Edits to a nanobody against the DUF2283 domain-containing protein from Thermococcaceae

The target is a DUF2283 domain-containing protein from Thermococcaceae, and the binder is a nanobody. All structures and binding outcomes described here were computed, and none should be taken as a laboratory result. Residues are numbered sequentially along each chain shown.

Target sequence: MERSVRGIQPIDYDPVGDSLFVSVPNRKYEYSIMVGDDLILDFGRIPPGEKQTIVGFELLNASEKFGIDRHLLKNIRRLHAEITIDEKTVKLKLSLVISHRRKERERSKVLEVANLGVPPMVSSINI

Starting nanobody, the first template: EVQLVESGGGLVQPGGSLRLSCAASDYTFRPPLMGWYRQAPGKGREFVAAIKYHGDTDYADSVKGRFTISRDNSKNTVYLQMNSLRAEDTAVYYCAAGRSSGGEYDYWGQGTQVTVSS

Folding the sequences together gives this model.
């Protein structure tokens, strides 16, 4: 079974909405929290602990944040995200490796917004 | 736990139309992907259509041009408008939602019967 639009890949850019969706494989998604205007955190459980954890995120307006064309965001090969939530802030450090014309280029962005109720935690996602 | 509730199935004549709906029970549930699958007696489950949160769509070749998937994110609901129905469209239609991790969706409905018959 092929999974173009029919499935969500672990790194999945939607050019219609200019939305970068990132998901940790083999985790059940349960709910989302919007953080600021452009970040949605996705929560689920880690077997076997059952503690709620970040299982992914969605970054809106991704092409504008990185300053690159939408069609290039369809060519992300690798991604590293560090999400740090303390009492006052939610911080996302996001690095992308994009393939274009047989070259790989790295792009990085830091997003920091006020924390309005997400419990403090640190998560790292590598895909 | 999130539940998907399908409606709109029924008996219809060839050439007719039906509109299926599928609503999620939890408003904090923001699935990146929702879709419809179908299963006819004696056959395997078949992809029908999928839609991403922001509107990007995909269809099986057998329904393209006749079926339209849409979603209303404010109601957390996905729709399947089925036009020009044929006997071969007879099946149980299943709503699916989530991330499709590992090739399967996180959540599935119980299904709604669509029967196209004279």
């Amino acid at each position: 079974m092929e999974r173009s639009v029919r499935g969500i890949q672990p790194i999945d850019y939607d050019p219609v909405g200019d939305s970068l969706f990132v998901s940790v494989p083999n985790r059940k998604y349960e709910y989302s929290i919007m953080v600021g205007d452009d970040l949605i955190l996705d929560f689920g459980r880690i077997p076997p602990g059952e503690k709620q954890t970040i299982v992914g995120f969605e970054l809106l307006n991704a092409s504008e944040k990185f300053g690159i064309d939408r069609h290039l965001l369809k060519n992300i090969r690798r991604l590293h995200a560090e999400i740090t939530i303390d009492e006052k802030t939610v911080k996302l450090k996001l690095s992308l490796v994009i393939s274009h014309r047989r070259k790989e280029r790295e792009r990085s962005k830091v997003l920091e917004v006020a924390n309005l109720g997400v419990p403090p935690m640190v998560s790292s996602i590598n895909i | 736990e999130v539940q998907l509730v399908e409606s709109g199935g029924g008996l219809v004549q060839p050439g007719g139309s039906l509109r299926l709906s599928c609503a999620a029970s939890d408003y904090t549930f923001r699935p990146p992907l929702m879709g419809w699958y179908r299963q006819a007696p004696g056959k395997g489950r078949e992809f029908v259509a999928a839609i991403k949160y922001h509107g990007d769509t995909d269809y099986a070749d057998s329904v393209k041009g006749r079926f339209t998937i849409s979603r209303d994110n404010s109601k957390n609901t996905v729709y399947l408008q089925m036009n020009s129905l044929r006997a071969e469209d007879t099946a149980v239609y299943y709503c699916a939602a989530g991330r499709s991790s590992g090739g399967e969706y996180d959540y599935w409905g119980q299904g709604t019967q669509v029967t196209v018959s004279s």

The first design carried three replacements: Arg30Tyr in CDR1, and His54Tyr and Asp56Val in CDR2. It was a far poorer predicted binder, so the template stayed as it was. In the template, Arg30 formed a salt bridge with the target's Glu58, and His54 hydrogen-bonded to the same residue. Asp56 packed on the target's Val16 but sat close to its Asp14, a like charge. The new design gave no reliable pose, so its contacts cannot explain the result. One possible factor is that Arg30Tyr removed a positive charge that had faced Glu58.

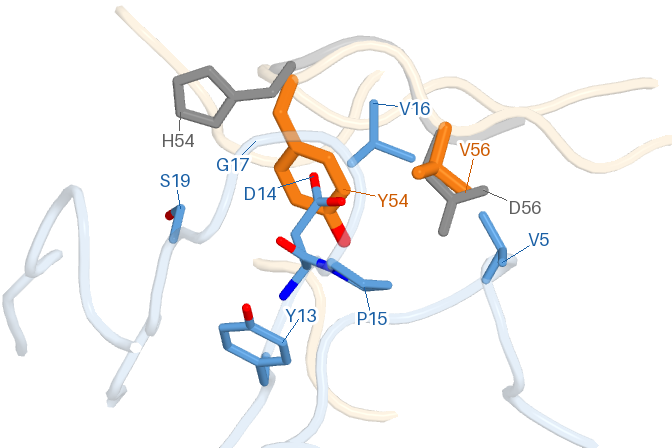
Close-up of His54Tyr and Asp56Val, laid onto the earlier design's pose, near the target's Asp14, Val16 and Gly17, with old side chains gray, new ones orange and target residues blue. Each close-up shows one of several predicted models, with close polar atoms joined by dashes; a bond that most other predictions lack is treated as absent in the text.

The second design combined Thr28His in CDR1 with Tyr53Arg and Asp56Tyr in CDR2. Predicted binding was greatly improved, and all three replacements were carried into the new template. Tyr53 had made no steady contact with the target. Arg53 formed salt bridges with the target's Asp42 and Glu58, hydrogen-bonded to its Ser32, and packed on its Phe21 and Ile40. Tyr56 packed on the target's Val5 and Asp14, while His28 kept the backbone pairing with Ser32 that Thr28 had made. Arg30 gave up its salt bridge with Glu58. A likely reason for the gain is that Arg53 put a positive charge between two acidic target residues, though the three changes were not separated.

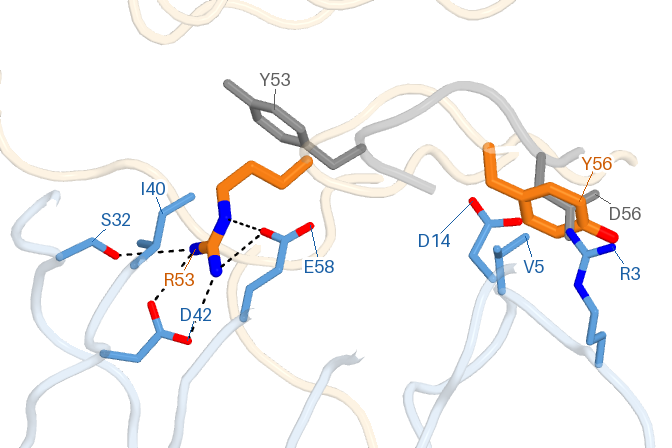
Close-up of Asp56Tyr and Tyr53Arg near the target's Val5, Asp14, Ser32, Asp42 and Glu58.

Next came Phe29Thr in CDR1 with Arg99Tyr and Asp106Glu in CDR3. Together they were predicted to be harmful, and the template was kept. Phe29 had packed on the target's Tyr29, whereas Thr29 only grazed it. Arg99 had hydrogen-bonded to the backbone of the target's Val24, Arg27 and Val55; Tyr99 kept only the bond to Val55, although it packed on more residues. Glu106 reproduced the contacts of Asp106. The loss may reflect a small threonine standing in for an aromatic ring, along with the missing hydrogen bonds.

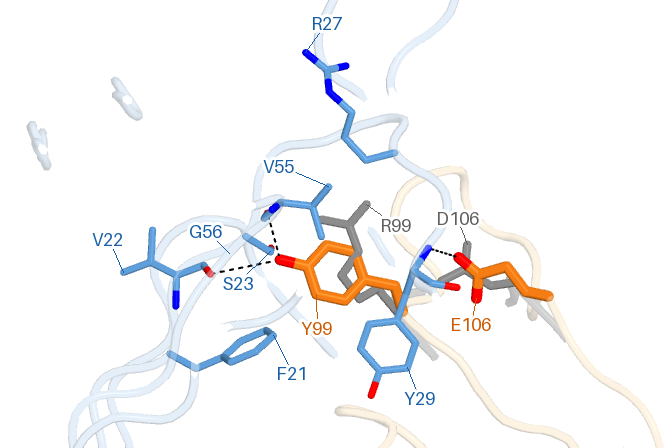
Close-up of Arg99Tyr and Asp106Glu near the target's Ser23, Arg27, Tyr29 and Val55.

Three neighboring CDR2 replacements followed: Arg53Lys, Thr57Ala and Asp58Tyr. This design was a much poorer predicted binder and was dropped. Lys53 kept the salt bridge with the target's Glu58 but lost the one with Asp42, the hydrogen bond to Ser32, and the packing. Tyr58 still packed on the target's Val5 but could not keep the salt bridge that Asp58 had made with Arg6. Residue 57 touched nothing steadily before or after. The likeliest reading is that lysine, though also positive, has fewer hydrogen-bonding groups than arginine and could not cover the same ground.

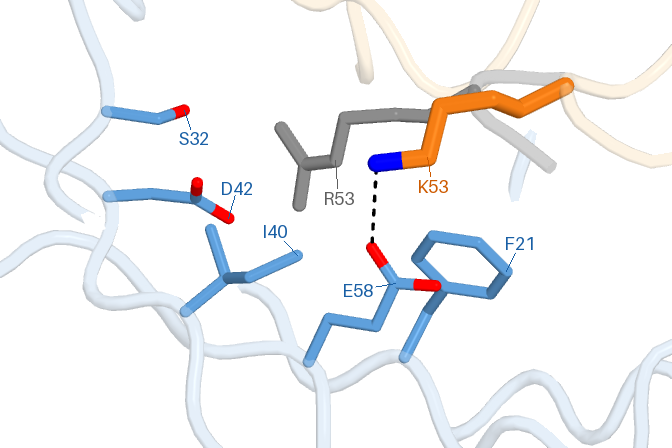
Close-up of Arg53Lys near the target's Phe21, Ser32, Ile40, Asp42 and Glu58.

The following design paired Tyr56Arg in CDR2 with Ser100Trp and Tyr107Ala in CDR3. A large predicted loss resulted, and the template did not change. Arg56 still packed on the target's Asp14 but no longer on Val5. Trp100 packed on the target's Arg6 and Gly7, while the backbone pairing of Ser100 with Ile8 disappeared. Tyr107 had packed on the target's Lys28 and Tyr29 and hydrogen-bonded to the backbone of Tyr29; Ala107 made no steady contact. Alanine has neither a ring nor a hydroxyl, which probably accounts for part of the loss.

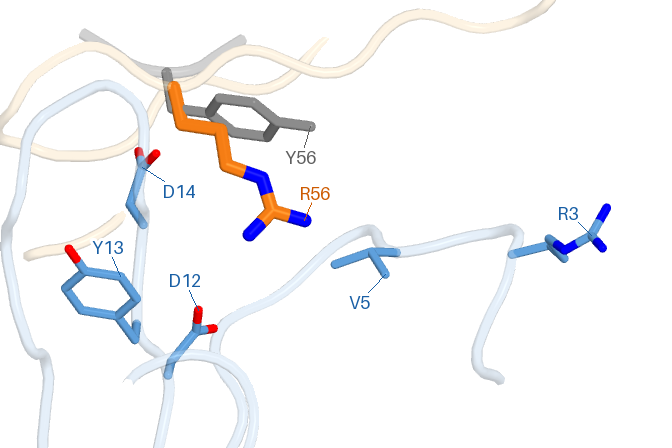
Close-up of Tyr56Arg near the target's Val5, Asp12 and Asp14.

Arg30His, Arg53Lys and Arg99Gln were then tried together, changing an arginine in each CDR. The predicted effect was strongly negative, and none was kept. His30 held its backbone hydrogen bond to the target's Tyr29 but not the one to Ser32. Lys53 again retained only the salt bridge with Glu58. Gln99 gained a hydrogen bond to the target's Asp42 but lost those to the backbone of Val24, Arg27 and Val55. Glutamine is shorter than arginine and uncharged, which may be why it could not replace that set of bonds.

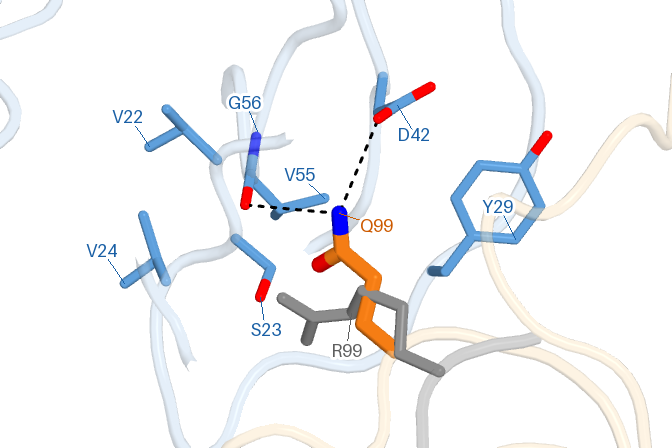
Close-up of Arg99Gln near the target's Val24, Tyr29, Asp42 and Val55.

Another design joined Arg30Phe in CDR1, Asp58Gly in CDR2 and Tyr107Arg in CDR3. Predicted binding was reduced, so the template remained. Phe30 kept both backbone hydrogen bonds, to the target's Tyr29 and Ser32, and also packed on Ser32. Gly58, with no side chain, lost the packing on the target's Val5 and the salt bridge with Arg6. Arg107 kept the hydrogen bond to the backbone of Tyr29 but not the packing on Lys28 and Tyr29. Placing one positive charge near another, at Lys28, may have contributed.

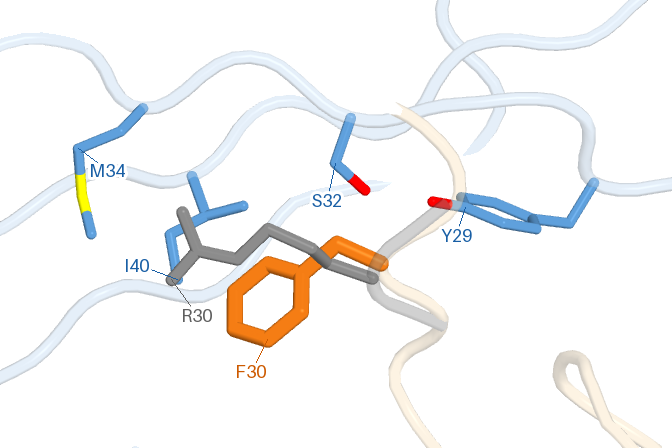
Close-up of Arg30Phe near the target's Tyr29, Ser32 and Ile40.

Phe29Asp and Pro32Leu in CDR1 were next combined with Arg99Ala in CDR3. The result was a far poorer predicted binder, and the template stood. Asp29 lost the packing on the target's Tyr29 and touched Ser32 instead. Leu32 packed on the target's Ile8 and Phe21 but no longer on Tyr29. Ala99 kept only packing on Tyr29. New CDR3 contacts appeared, including a hydrogen bond from Ser101 to the target's Ser23, without rescuing the design. Alanine's short, nonpolar side chain cannot make the hydrogen bonds of Arg99, a probable part of the cost.

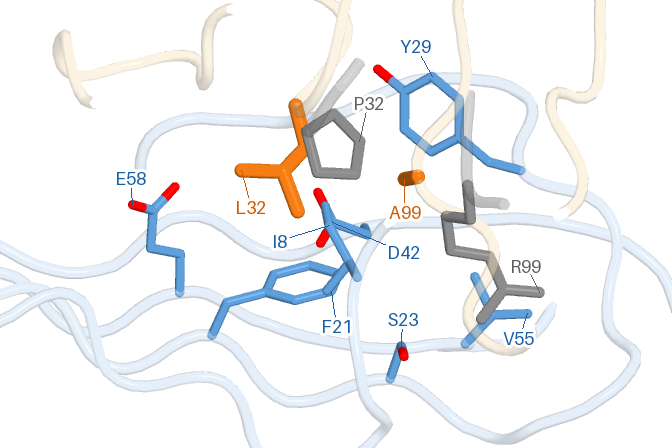
Close-up of Arg99Ala and Pro32Leu near the target's Ile8, Phe21, Ser23, Tyr29 and Val55.

Arg30Asn in CDR1, Tyr59Asp at the end of CDR2 and Tyr105Asp in CDR3 made up the next design. It was a better predicted binder, and all three replacements entered the template. Asn30 kept both backbone hydrogen bonds, to the target's Tyr29 and Ser32. Tyr59 had only brushed the target's Arg6, and Asp59 made no steady contact. Asp105 lay lightly against the target's Arg27 and Lys28. Nearby, Lys52 gained a salt bridge with the target's Asp14, and the backbone of Tyr56 hydrogen-bonded to that residue. A negative charge near Arg27 and Lys28 may have helped, but the contacts do not show which replacement mattered.

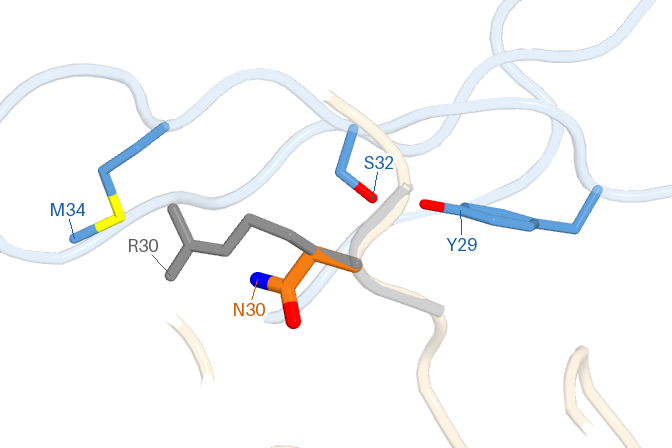
Close-up of Arg30Asn near the target's Tyr29, Ser32 and Met34.

On this new template, His28Thr was joined by His54Lys and Tyr56Asp in CDR2. The trio was predicted to be harmful and was not kept. Thr28 held the backbone pairing with the target's Ser32 but lost packing on Tyr31. Lys54 still packed on the target's Leu60 but gave up the contacts of His54 with Glu58. Asp56 sat close to the target's Asp14, and the salt bridge from Lys52 to Asp14 vanished. Repulsion between the two like charges is a reasonable partial explanation.

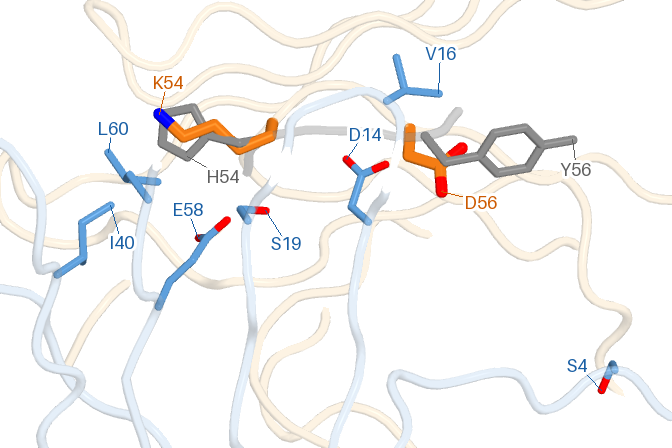
Close-up of His54Lys and Tyr56Asp near the target's Asp14, Val16, Glu58 and Leu60.

Asn30Arg, Arg53Tyr and Tyr56Asp, which put the starting residues back at all three positions, were tested together. Predicted binding was greatly reduced, and the template was retained. Arg30 recovered a salt bridge with the target's Glu58 and packing on Ile40. Tyr53, however, merely skimmed the target's Phe21, with the bonds to Ser32, Asp42 and Glu58 all gone, and Asp56 again lay near Asp14. The charge regained at position 30 apparently did not make up for the one removed at 53, since neutral tyrosine cannot form those salt bridges.

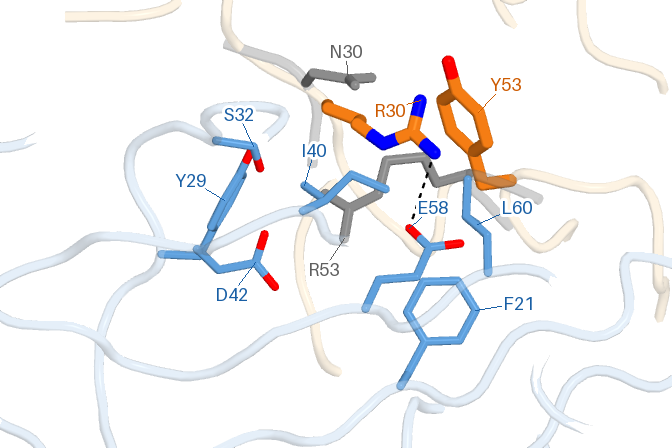
Close-up of Asn30Arg and Arg53Tyr near the target's Phe21, Ser32, Ile40, Asp42 and Glu58.

Leu33Phe in CDR1 was then combined with Arg99Ile and Ser100Ile in CDR3. This was a poorer predicted binder, and nothing was carried forward. Phe33 lost the packing of Leu33 on the target's Gly7. Ile99 still packed on the target's Arg27, Tyr29 and Val55 but made none of the hydrogen bonds of Arg99. Ile100 packed on the target's Ser23 and Pro25. Isoleucine's side chain is nonpolar, so the lost hydrogen bonds at position 99 are a plausible cause.

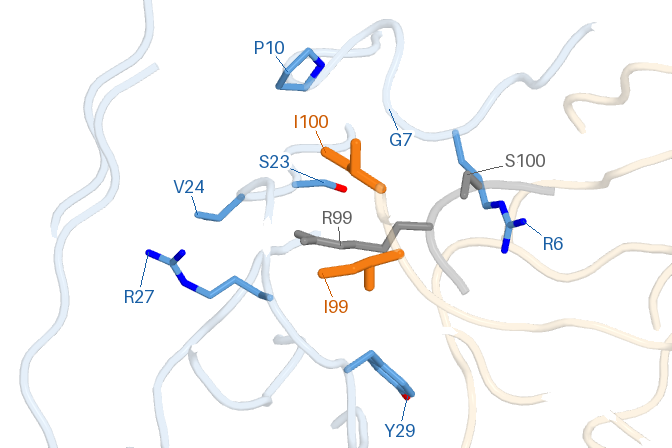
Close-up of Arg99Ile and Ser100Ile near the target's Gly7, Ser23, Val24, Arg27 and Tyr29.

The next set was Phe29Ile in CDR1 with Arg53Tyr and His54Arg in CDR2. It brought a large predicted loss, and the template was unchanged. In the template, Phe29 packed on the target's Tyr29, Arg53 bridged Asp42 and Glu58, and His54 hydrogen-bonded to Glu58 and packed on Leu60. The modelled pose of the new design was too uncertain to read. Losing the charge of Arg53 is one likely contributor, but the contacts cannot confirm it.

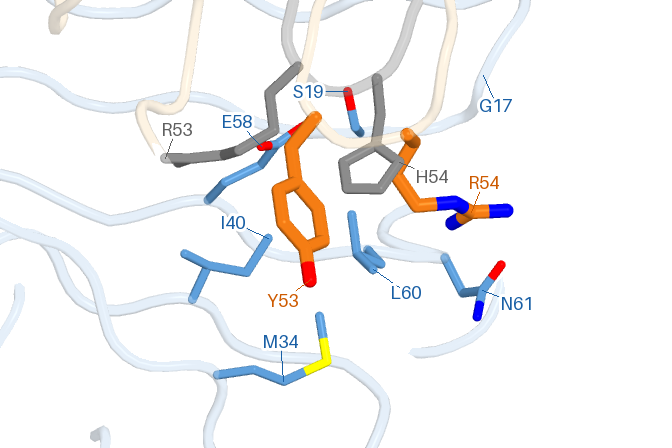
Close-up of His54Arg and Arg53Tyr near the target's Ile40, Glu58 and Leu60.

Pro32Glu in CDR1 was tried alongside Gly55Thr and Tyr56Asp in CDR2. The predicted effect was negative, and the template was left alone. Glu32 gained a hydrogen bond to the target's Ser23 but stopped packing on Tyr29 and came close to Asp42. Thr55 hydrogen-bonded to the target's Asp14, yet Asp56 was near that same acid, and Lys52 lost its salt bridge there. Both Glu32 and Asp56 set negative charge against negative charge, which probably outweighed the new hydrogen bonds.

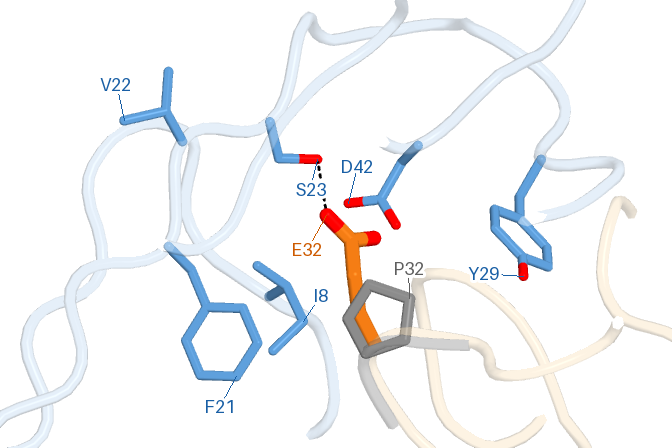
Close-up of Pro32Glu near the target's Ile8, Phe21, Ser23, Tyr29 and Asp42.

In the last design, Asn30Arg in CDR1 accompanied Arg99Lys and Asp105Tyr in CDR3. It was a poorer predicted binder, and the template stayed. Arg30 made the same backbone hydrogen bonds as Asn30. Lys99 kept its hydrogen bonds to Ser23 and to the backbone of Val24 and Arg27 on the target, but lost the one to the backbone of Val55 and the backbone pairing with Ile8. Tyr105 no longer lay near the target's Arg27 and Lys28. Lysine's smaller hydrogen-bonding capacity may explain part of the loss.

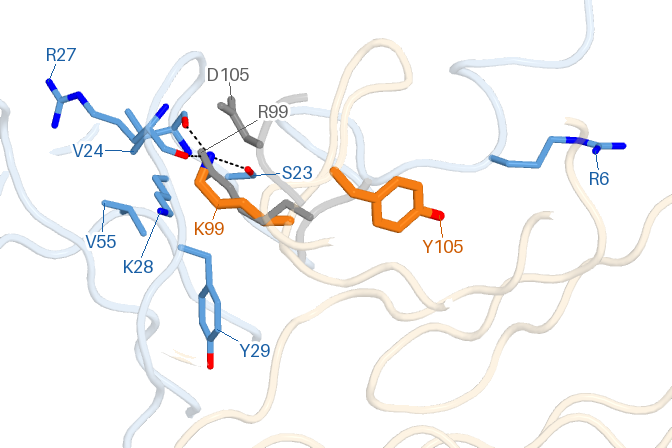
Close-up of Arg99Lys and Asp105Tyr near the target's Ser23, Val24, Arg27, Lys28 and Val55.

The best design overall was therefore the template carrying Thr28His, Arg30Asn, Tyr53Arg, Asp56Tyr, Tyr59Asp and Tyr105Asp. It was a far better predicted binder than the starting nanobody.

Final nanobody: EVQLVESGGGLVQPGGSLRLSCAASDYHFNPPLMGWYRQAPGKGREFVAAIKRHGYTDDADSVKGRFTISRDNSKNTVYLQMNSLRAEDTAVYYCAAGRSSGGEDDYWGQGTQVTVSS

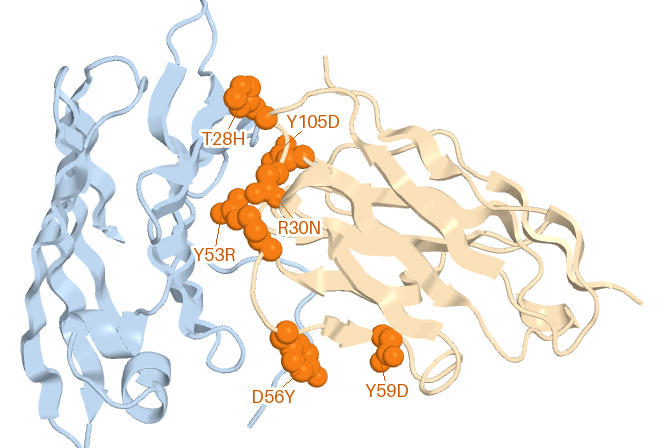
The whole final complex, with the target pale blue, the binder pale orange, and the side chains that differ from the start shown as orange spheres.

The predictions favor a binder that meets this target's acidic residues with positive charge and its exposed backbone with hydrogen bonds. Position 53 favors arginine, facing the target's Ser32, Asp42 and Glu58; designs with lysine or tyrosine there all fared much worse, though always with other changes. Position 99 also favors arginine, whose side chain reaches the backbone of Val24, Arg27 and Val55; tyrosine, glutamine, alanine, isoleucine and lysine each came with a loss. Position 29 appears to want phenylalanine against the target's Tyr29, and position 107 tyrosine against Lys28 and Tyr29.

Near the target's Asp14, lysine at 52 is well placed, and tyrosine at 56 looks preferable to aspartate, which brings like charges together. Proline at 32, histidine at 54 and aspartate at 58 are best kept, though their replacements were never tested alone. Position 30 works mainly through its backbone, and asparagine suffices once Arg53 is present. What to avoid, on these predictions, is negative charge near Asp14 or Asp42, and trading the arginines at 53 and 99 for shorter or uncharged side chains.